Mutational analysis of a minibinder against the ribosome-associated translation inhibitor RaiA

The starting design was a 70-residue minibinder that rested two helices against the β-strands of its target, the ribosome-associated translation inhibitor RaiA from an Acidobacteriota bacterium.

Target sequence: MRLLLTGRQVEITSTLRRLVDARLAKLERRLGDALMSVQVVLSKEKNRFVAEIVTHARQDHILTGVGTAASWSASLTGAVKKVLQQAETVKGKWQQRKRSATSVRNLPPAVQVRAPRTRRRA

Starting design: SPEFENYVPDLDPDDPADRRFLVETVAEYDRKYGPRFREELLGSPSFRALLRRMPAARRELEERGLLPPQ

Predicted starting complex, target first:
Amino acid sequence: MRLLLTGRQVEITSTLRRLVDARLAKLERRLGDALMSVQVVLSKEKNRFVAEIVTHARQDHILTGVGTAASWSASLTGAVKKVLQQAETVKGKWQQRKRSATSVRNLPPAVQVRAPRTRRRA
Amino acid sequence: SPEFENYVPDLDPDDPADRRFLVETVAEYDRKYGPRFREELLGSPSFRALLRRMPAARRELEERGLLPPQ
Repeated sequence: MRLLLTGRQVEITSTLRRLVDARLAKLERRLGDALMSVQVVLSKEKNRFVAEIVTHARQDHILTGVGTAASWSASLTGAVKKVLQQAETVKGKWQQRKRSATSVRNLPPAVQVRAPRTRRRA
Repeated sequence: SPEFENYVPDLDPDDPADRRFLVETVAEYDRKYGPRFREELLGSPSFRALLRRMPAARRELEERGLLPPQ
């Protein structure tokens, strides 16, 4: 898995790296071949641990989740959950495209675009 | 210093997609976190090593004002 892990005034120890890898394993399993790369930024604010995850998925979809909690484990879990919530929205689009590869009802649409990602279209 | 790392790349410097991803990521981080974040990246031995092996990516970052010129 292509990963960039960055600490903003946070030391990336081997223990912290292993925790990040373990939390991202769920993301990798759920996205499979659609997962292109992952960026993780870790920071601290007073008593809170902030984990931001940006995932680049197929068709140039960008999925973002931020988790803030009293531990790295909880903040990373929260961030992964939010990325997976966004992935469910765009995953439907990936599944629809596969199934409609042979569709004859295609009007000559503009390219699927910059695709509005509205909840109504989920 | 080599024991403290605040940037851990898992990129193939010979892959053009990984070069583009690096450039886009640094630009995004600069917009989101500001120039102090760039300074943190430049302090990372791993980041510097990747840039030495990716001169086209380095040049693009310099052109965007995200790295100082060589």

On the binder's first helix, F21 lay against target R2, L4, S37 and Q39, while T25 met target L4 and hydrogen-bonded to Q39. Binder Y29, Y33 and F37 gathered around target V41. Salt bridges joined binder D15 and D18 to target R2, and binder K32 to target E52.

Every structure and outcome described here was computed, not measured. Each step mutated the current lead, the best design up to that point, and was compared with it.

Step 1. E28A shortened a first-helix glutamate that only grazed target Q39 and V54. Predicted binding was essentially unchanged, and the starting design remained the current lead. The alanine made no lasting contact, suggesting that the glutamate had contributed little.

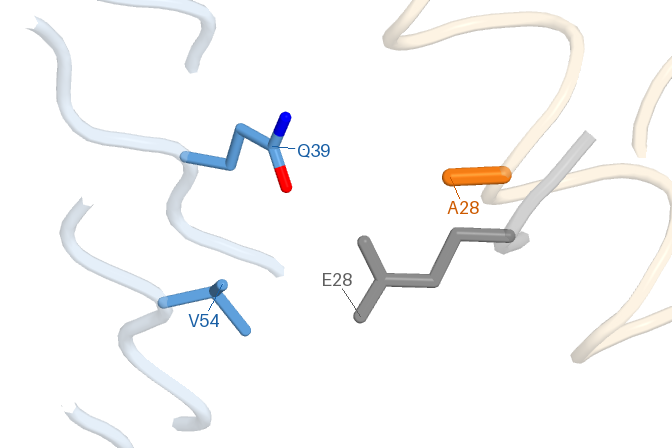
E28A beside target Q39 and V54, with the old side chain in gray, the new one in orange and target residues in blue. In every panel, a dashed line is a polar contact in that particular model; the text counts only contacts that most of the models share.

Step 2. E3H replaced a loop glutamate in marginal contact with target E11. Computed binding stayed about level, and the mutation was not kept. The histidine formed a backbone-to-backbone hydrogen bond with target Q9, but this contact brought no evident advantage.

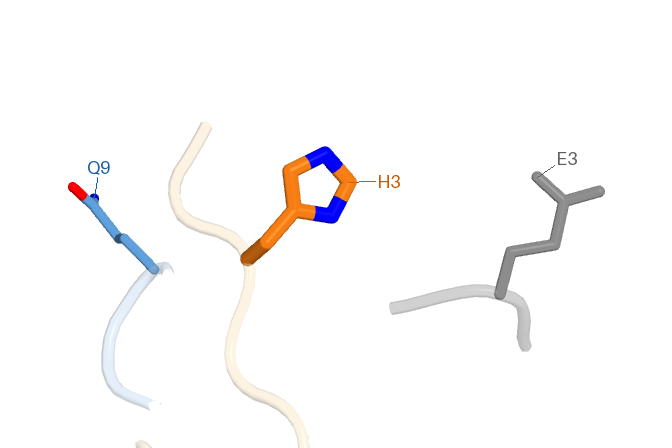
E3H near target Q9, with the old binder laid onto the new pose.

Step 3. F4N changed a loop residue with no stable target contact, and F21Y added a hydroxyl to the ring lying against target R2, L4, S37 and Q39. The variant was a poorer predicted binder and was discarded. It could not be placed reliably on the target. Burying a hydroxyl may have been costly, although the mutations were not tested separately.

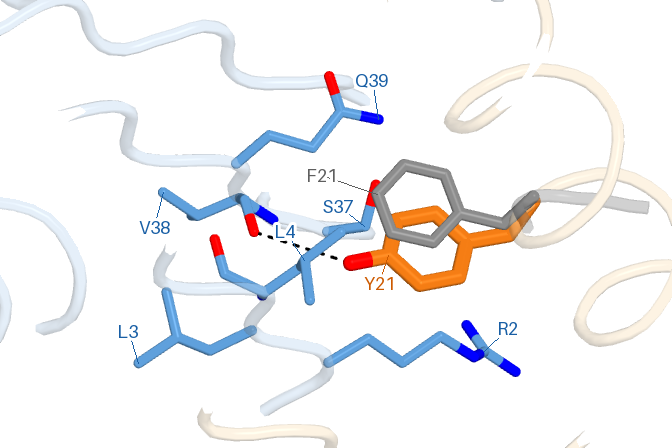
F21Y among target R2, L4, S37 and Q39.

Step 4. V8Y put an aromatic ring on the binder's strand, where valine had brushed target L3 and L4. Predicted binding was much the same, so the current lead stood. The tyrosine rested on target L4, but extra packing there apparently offered no net gain.

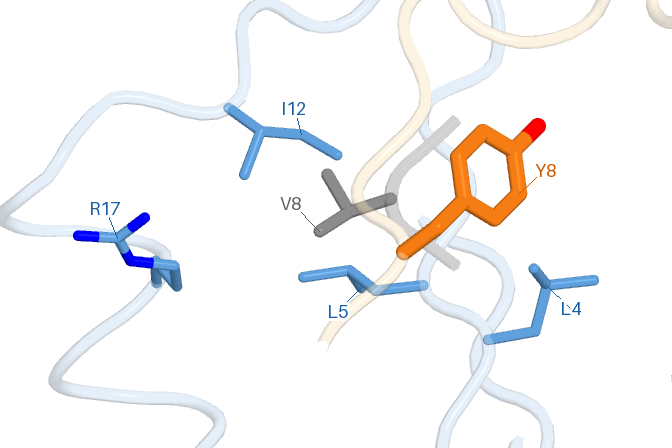
V8Y with target L4, L5, I12 and R17.

Step 5. F37T replaced the second-helix phenylalanine that contacted target T6, R8 and V41. Computed binding went down, and phenylalanine was retained. No dependable binding arrangement emerged, perhaps because the small, polar threonine could not cover the same surface.

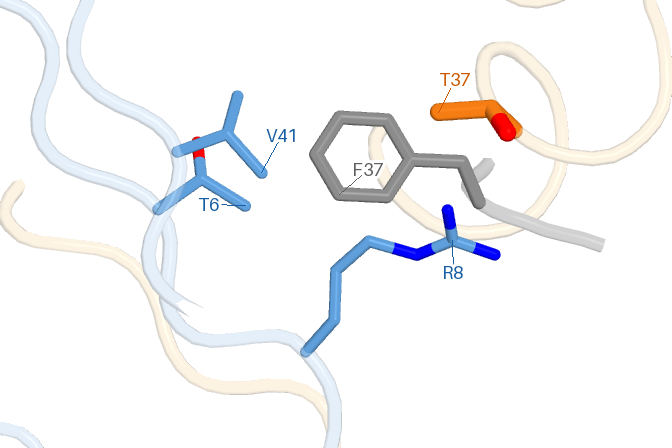
F37T facing target T6, R8 and V41.

Step 6. E28M and Y33I altered the first helix, where E28 had skimmed target Q39 and V54, and Y33 had contacted target R8 and V41 and hydrogen-bonded to E52. The pair was computed to be unfavorable and was dropped. The binder's placement became uncertain. Isoleucine cannot supply tyrosine's hydrogen bond, a plausible cause, though an effect of the methionine could not be excluded.

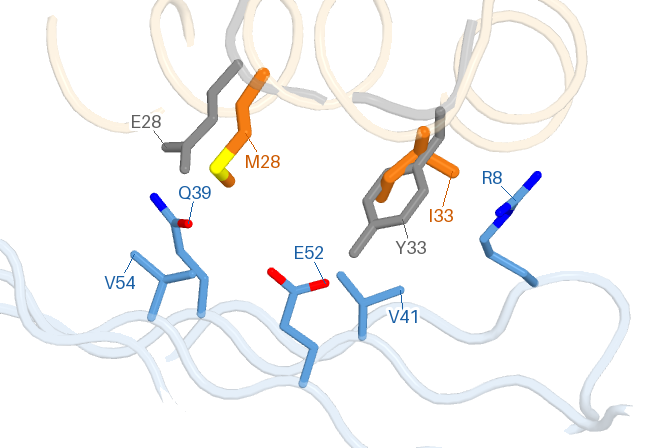
E28M and Y33I near target R8, Q39, V41, E52 and V54, with the variant laid onto the earlier design's pose.

Step 7. F37I substituted a branched aliphatic side chain for the ring against target T6, R8 and V41. Predicted binding was weaker, and the mutation was rejected. The complex was poorly defined, suggesting that hydrophobicity alone could not replace the ring's size and flat shape.

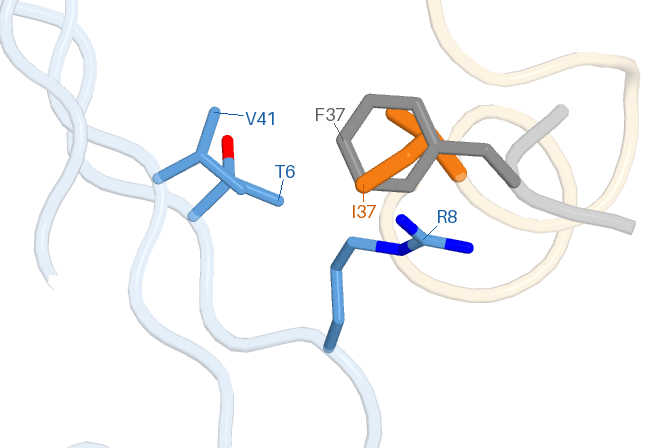
F37I facing target T6, R8 and V41.

Step 8. E40T changed a second-helix glutamate that lightly touched target R8 and Q9. The variant was expected to be a weaker binder and was set aside. It had no reliable docked position. The slight original contacts did not explain this, although lost attraction to target R8 or threonine's lower helix propensity might have contributed.

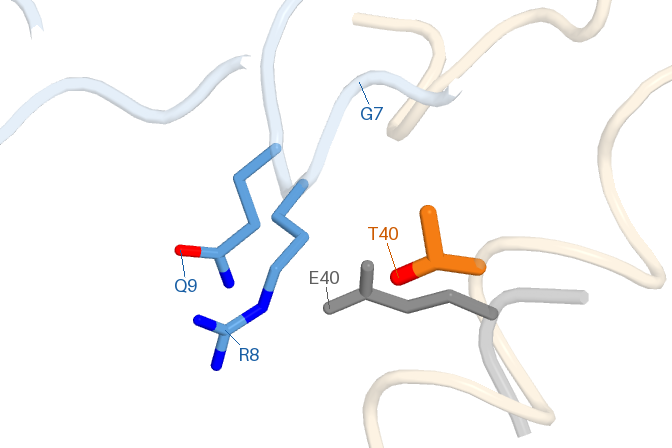
E40T beside target G7, R8 and Q9.

Step 9. F37R introduced a positive charge where phenylalanine met target T6, R8 and V41. It was computed to be unfavorable, leaving the starting design as the current lead. Placement was again doubtful. Repulsion from target R8 was possible, but the loss shared by all three substitutions was the aromatic ring.

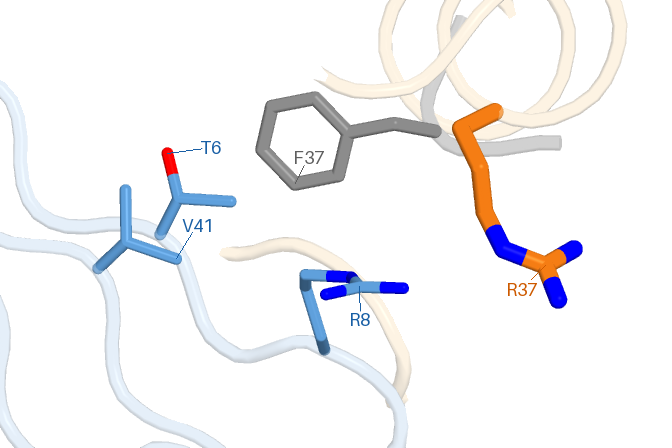
F37R facing target T6, R8 and V41.

Step 10. V8R and P9S changed strand residues that grazed target L3 and L4, while L11I changed a loop residue resting on target R2. Predicted binding was stronger, and this variant became the current lead. Binder R8 paired its backbone with target L5, lay against L5 and I12, and hydrogen-bonded to the I12 backbone. Binder Y7, S9 and I11 contacted target L4, and binder N6 hydrogen-bonded to the backbone of target G7. Removing proline may have eased strand pairing while arginine added reach, but no single mutation could be credited.

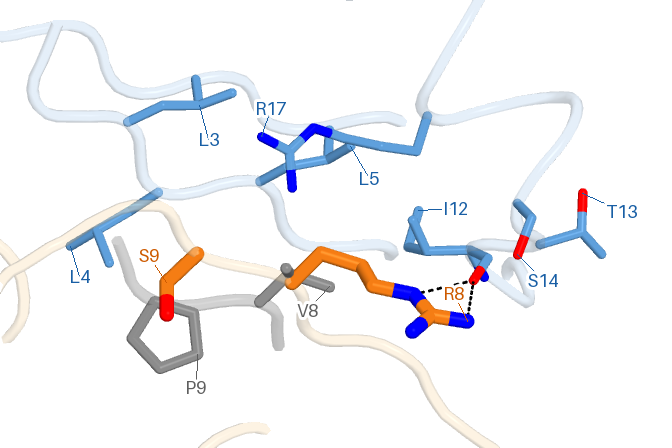
V8R and P9S alongside target L3, L4, L5 and I12.

Step 11. Y29A removed a first-helix ring that lay against target V41. Computed binding fell sharply, and the mutation was not kept. No trustworthy complex was obtained. Alanine, being short and without a polar group, probably offered nothing in place of the lost contact.

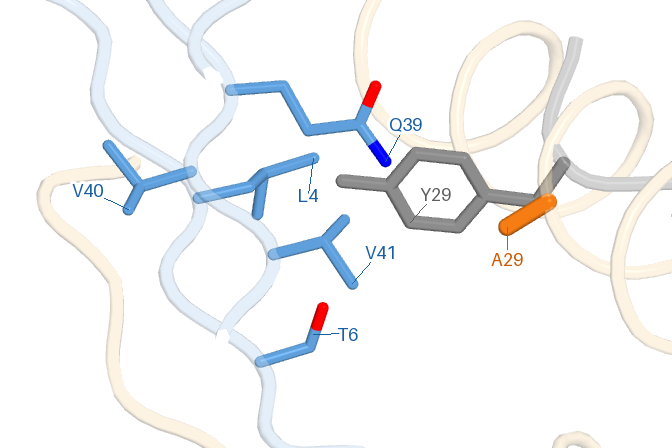
Y29A opposite target L4, T6, Q39 and V41.

Step 12. E5W replaced a loop residue whose backbone paired with target I12, and A17D a first-helix residue at the fringe of target R2. The result was a poorer predicted binder, and neither mutation was adopted. The tryptophan lay on target L4 and T6, while the aspartate still scarcely reached R2. Binder N6 gained contact with target I12 but lost a hydrogen bond to G7, and binder F4 left target V10 and E11. The bulky tryptophan may have displaced the loop, though its effect was not isolated.

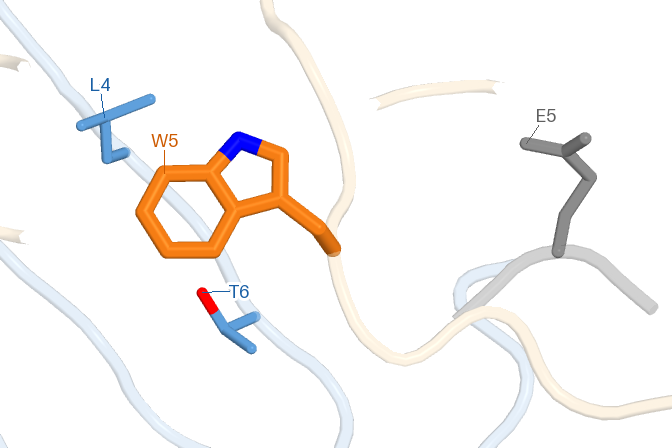
E5W near target L4 and T6, with the old binder laid onto the new pose.

Step 13. Y29N replaced the tyrosine against target V41, and L42V shortened a second-helix residue with no persistent target contact. The variant was a much better predicted binder and became the current lead. Binder N29 hydrogen-bonded to target Q39, while binder V42 stayed off the interface. Target Q39 lost its contact with binder F21 and its hydrogen bond with binder T25, and binder Y7 left target L4. Unlike alanine, asparagine could offer glutamine a polar partner, which may explain the gain, but V42 could also have adjusted the binder's own packing.

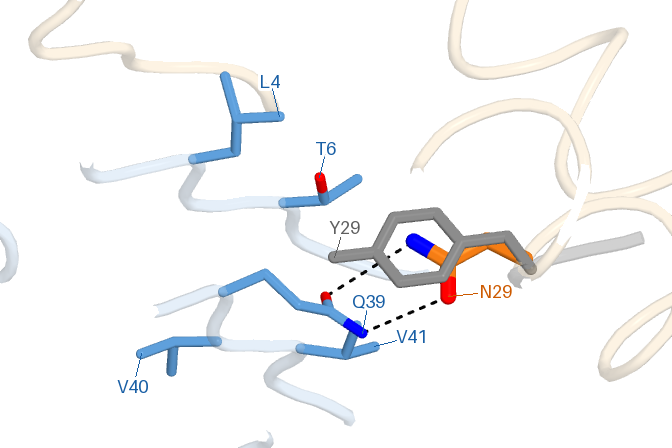
Y29N opposite target L4, T6, Q39 and V41.

Step 14. D10S altered a strand residue whose backbone hydrogen-bonded to that of target L3. Computed binding hardly moved, and aspartate was retained. Serine made the same bond, consistent with an interaction that depended little on the side chain.

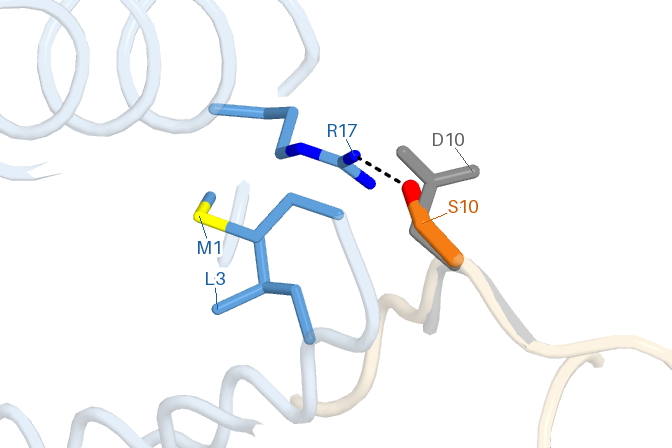
D10S with target M1, L3 and R17.

Step 15. I11K placed a charge at the loop position contacting target L4, and E40Y replaced a glutamate that now lay against target Q9 and hydrogen-bonded to its backbone. Predicted binding was much weaker, and both were discarded. The binder found no well-defined position. Lysine may have suited the leucine surface poorly, or tyrosine may have disrupted the hydrogen bond.

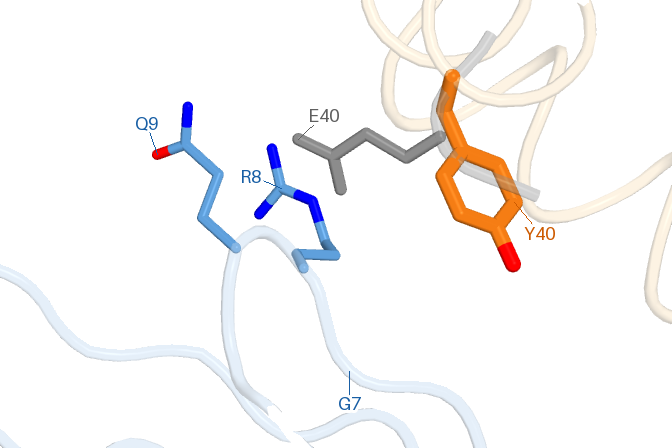
E40Y beside target G7, R8 and Q9, with the variant laid onto the earlier design's pose.

Step 16. Y7F removed the hydroxyl from a strand tyrosine then resting on target T6. Computed binding went up, and the variant became the current lead. The phenylalanine settled against target L4, probably because a wholly nonpolar ring better matched that leucine.

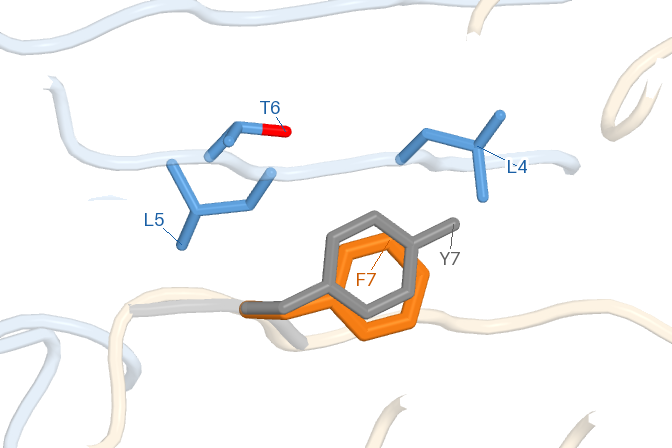
Y7F alongside target L4, L5 and T6.

Step 17. R8V restored valine at the strand position engaging target L5 and I12, and E40M replaced the glutamate bonded to the backbone of target Q9. The variant was expected to be a far weaker binder and was rejected. Its position on the target was unresolved. Valine lacks arginine's reach and methionine lacks glutamate's polar end, so either could have been responsible.

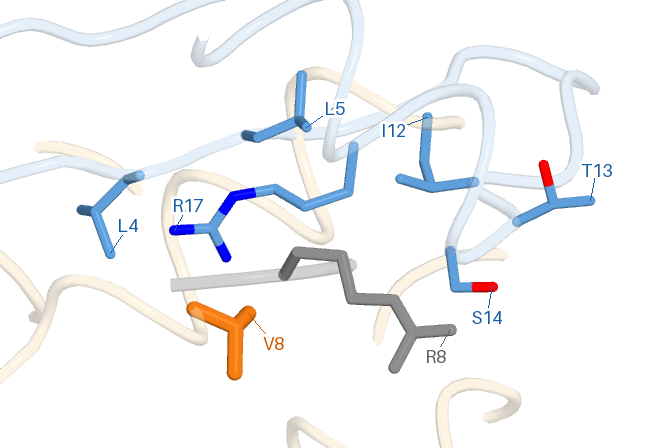
R8V near target L4, L5, I12 and R17, with the variant laid onto the earlier design's pose.

The best design overall came from step 16 and carried Y7F, V8R, P9S, L11I, Y29N and L42V. It was a far better predicted binder than the starting design, and its interface was modelled with confidence.

Final design: SPEFENFRSDIDPDDPADRRFLVETVAENDRKYGPRFREELVGSPSFRALLRRMPAARRELEERGLLPPQ

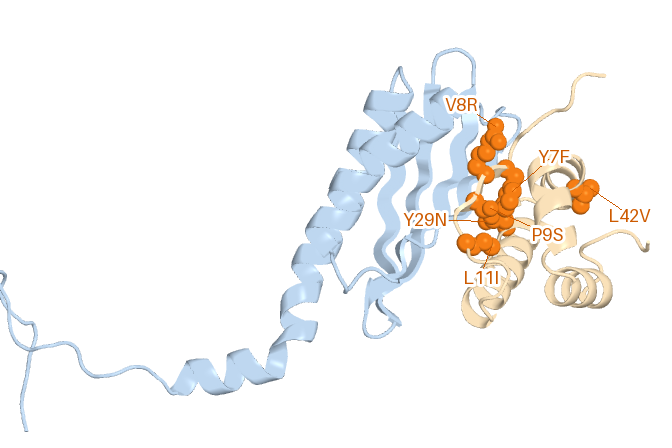
The final complex, with the target in pale blue, the binder in pale orange and side chains that differ from the start as orange spheres.

The predictions favored a binder whose strand and preceding loop paired with the target's backbone, through binder E5, N6, R8 and D10 against target I12, G7, L5 and L3, respectively. The favored strand had arginine at position 8 and serine in place of proline at 9, while position 10 accepted aspartate or serine. Target L4 was best matched by nonpolar side chains, namely binder F7, I11, F21 and L22, with the clearest evidence at F7.

On the helices, the predictions favored an aromatic ring at binder position 37 against target T6, and well-placed polar partners: binder D18 for target R2, N29 (introduced with V42) for target Q39, K32 and Y33 for target E52, and E40 for the backbone of target Q9. They argued against alanine at binder position 29 and against replacing F37 or E40. Less certainly, because these mutations came in pairs, they also disfavored tryptophan at 5, a return to valine at 8, lysine at 11, tyrosine at 21 and isoleucine at 33.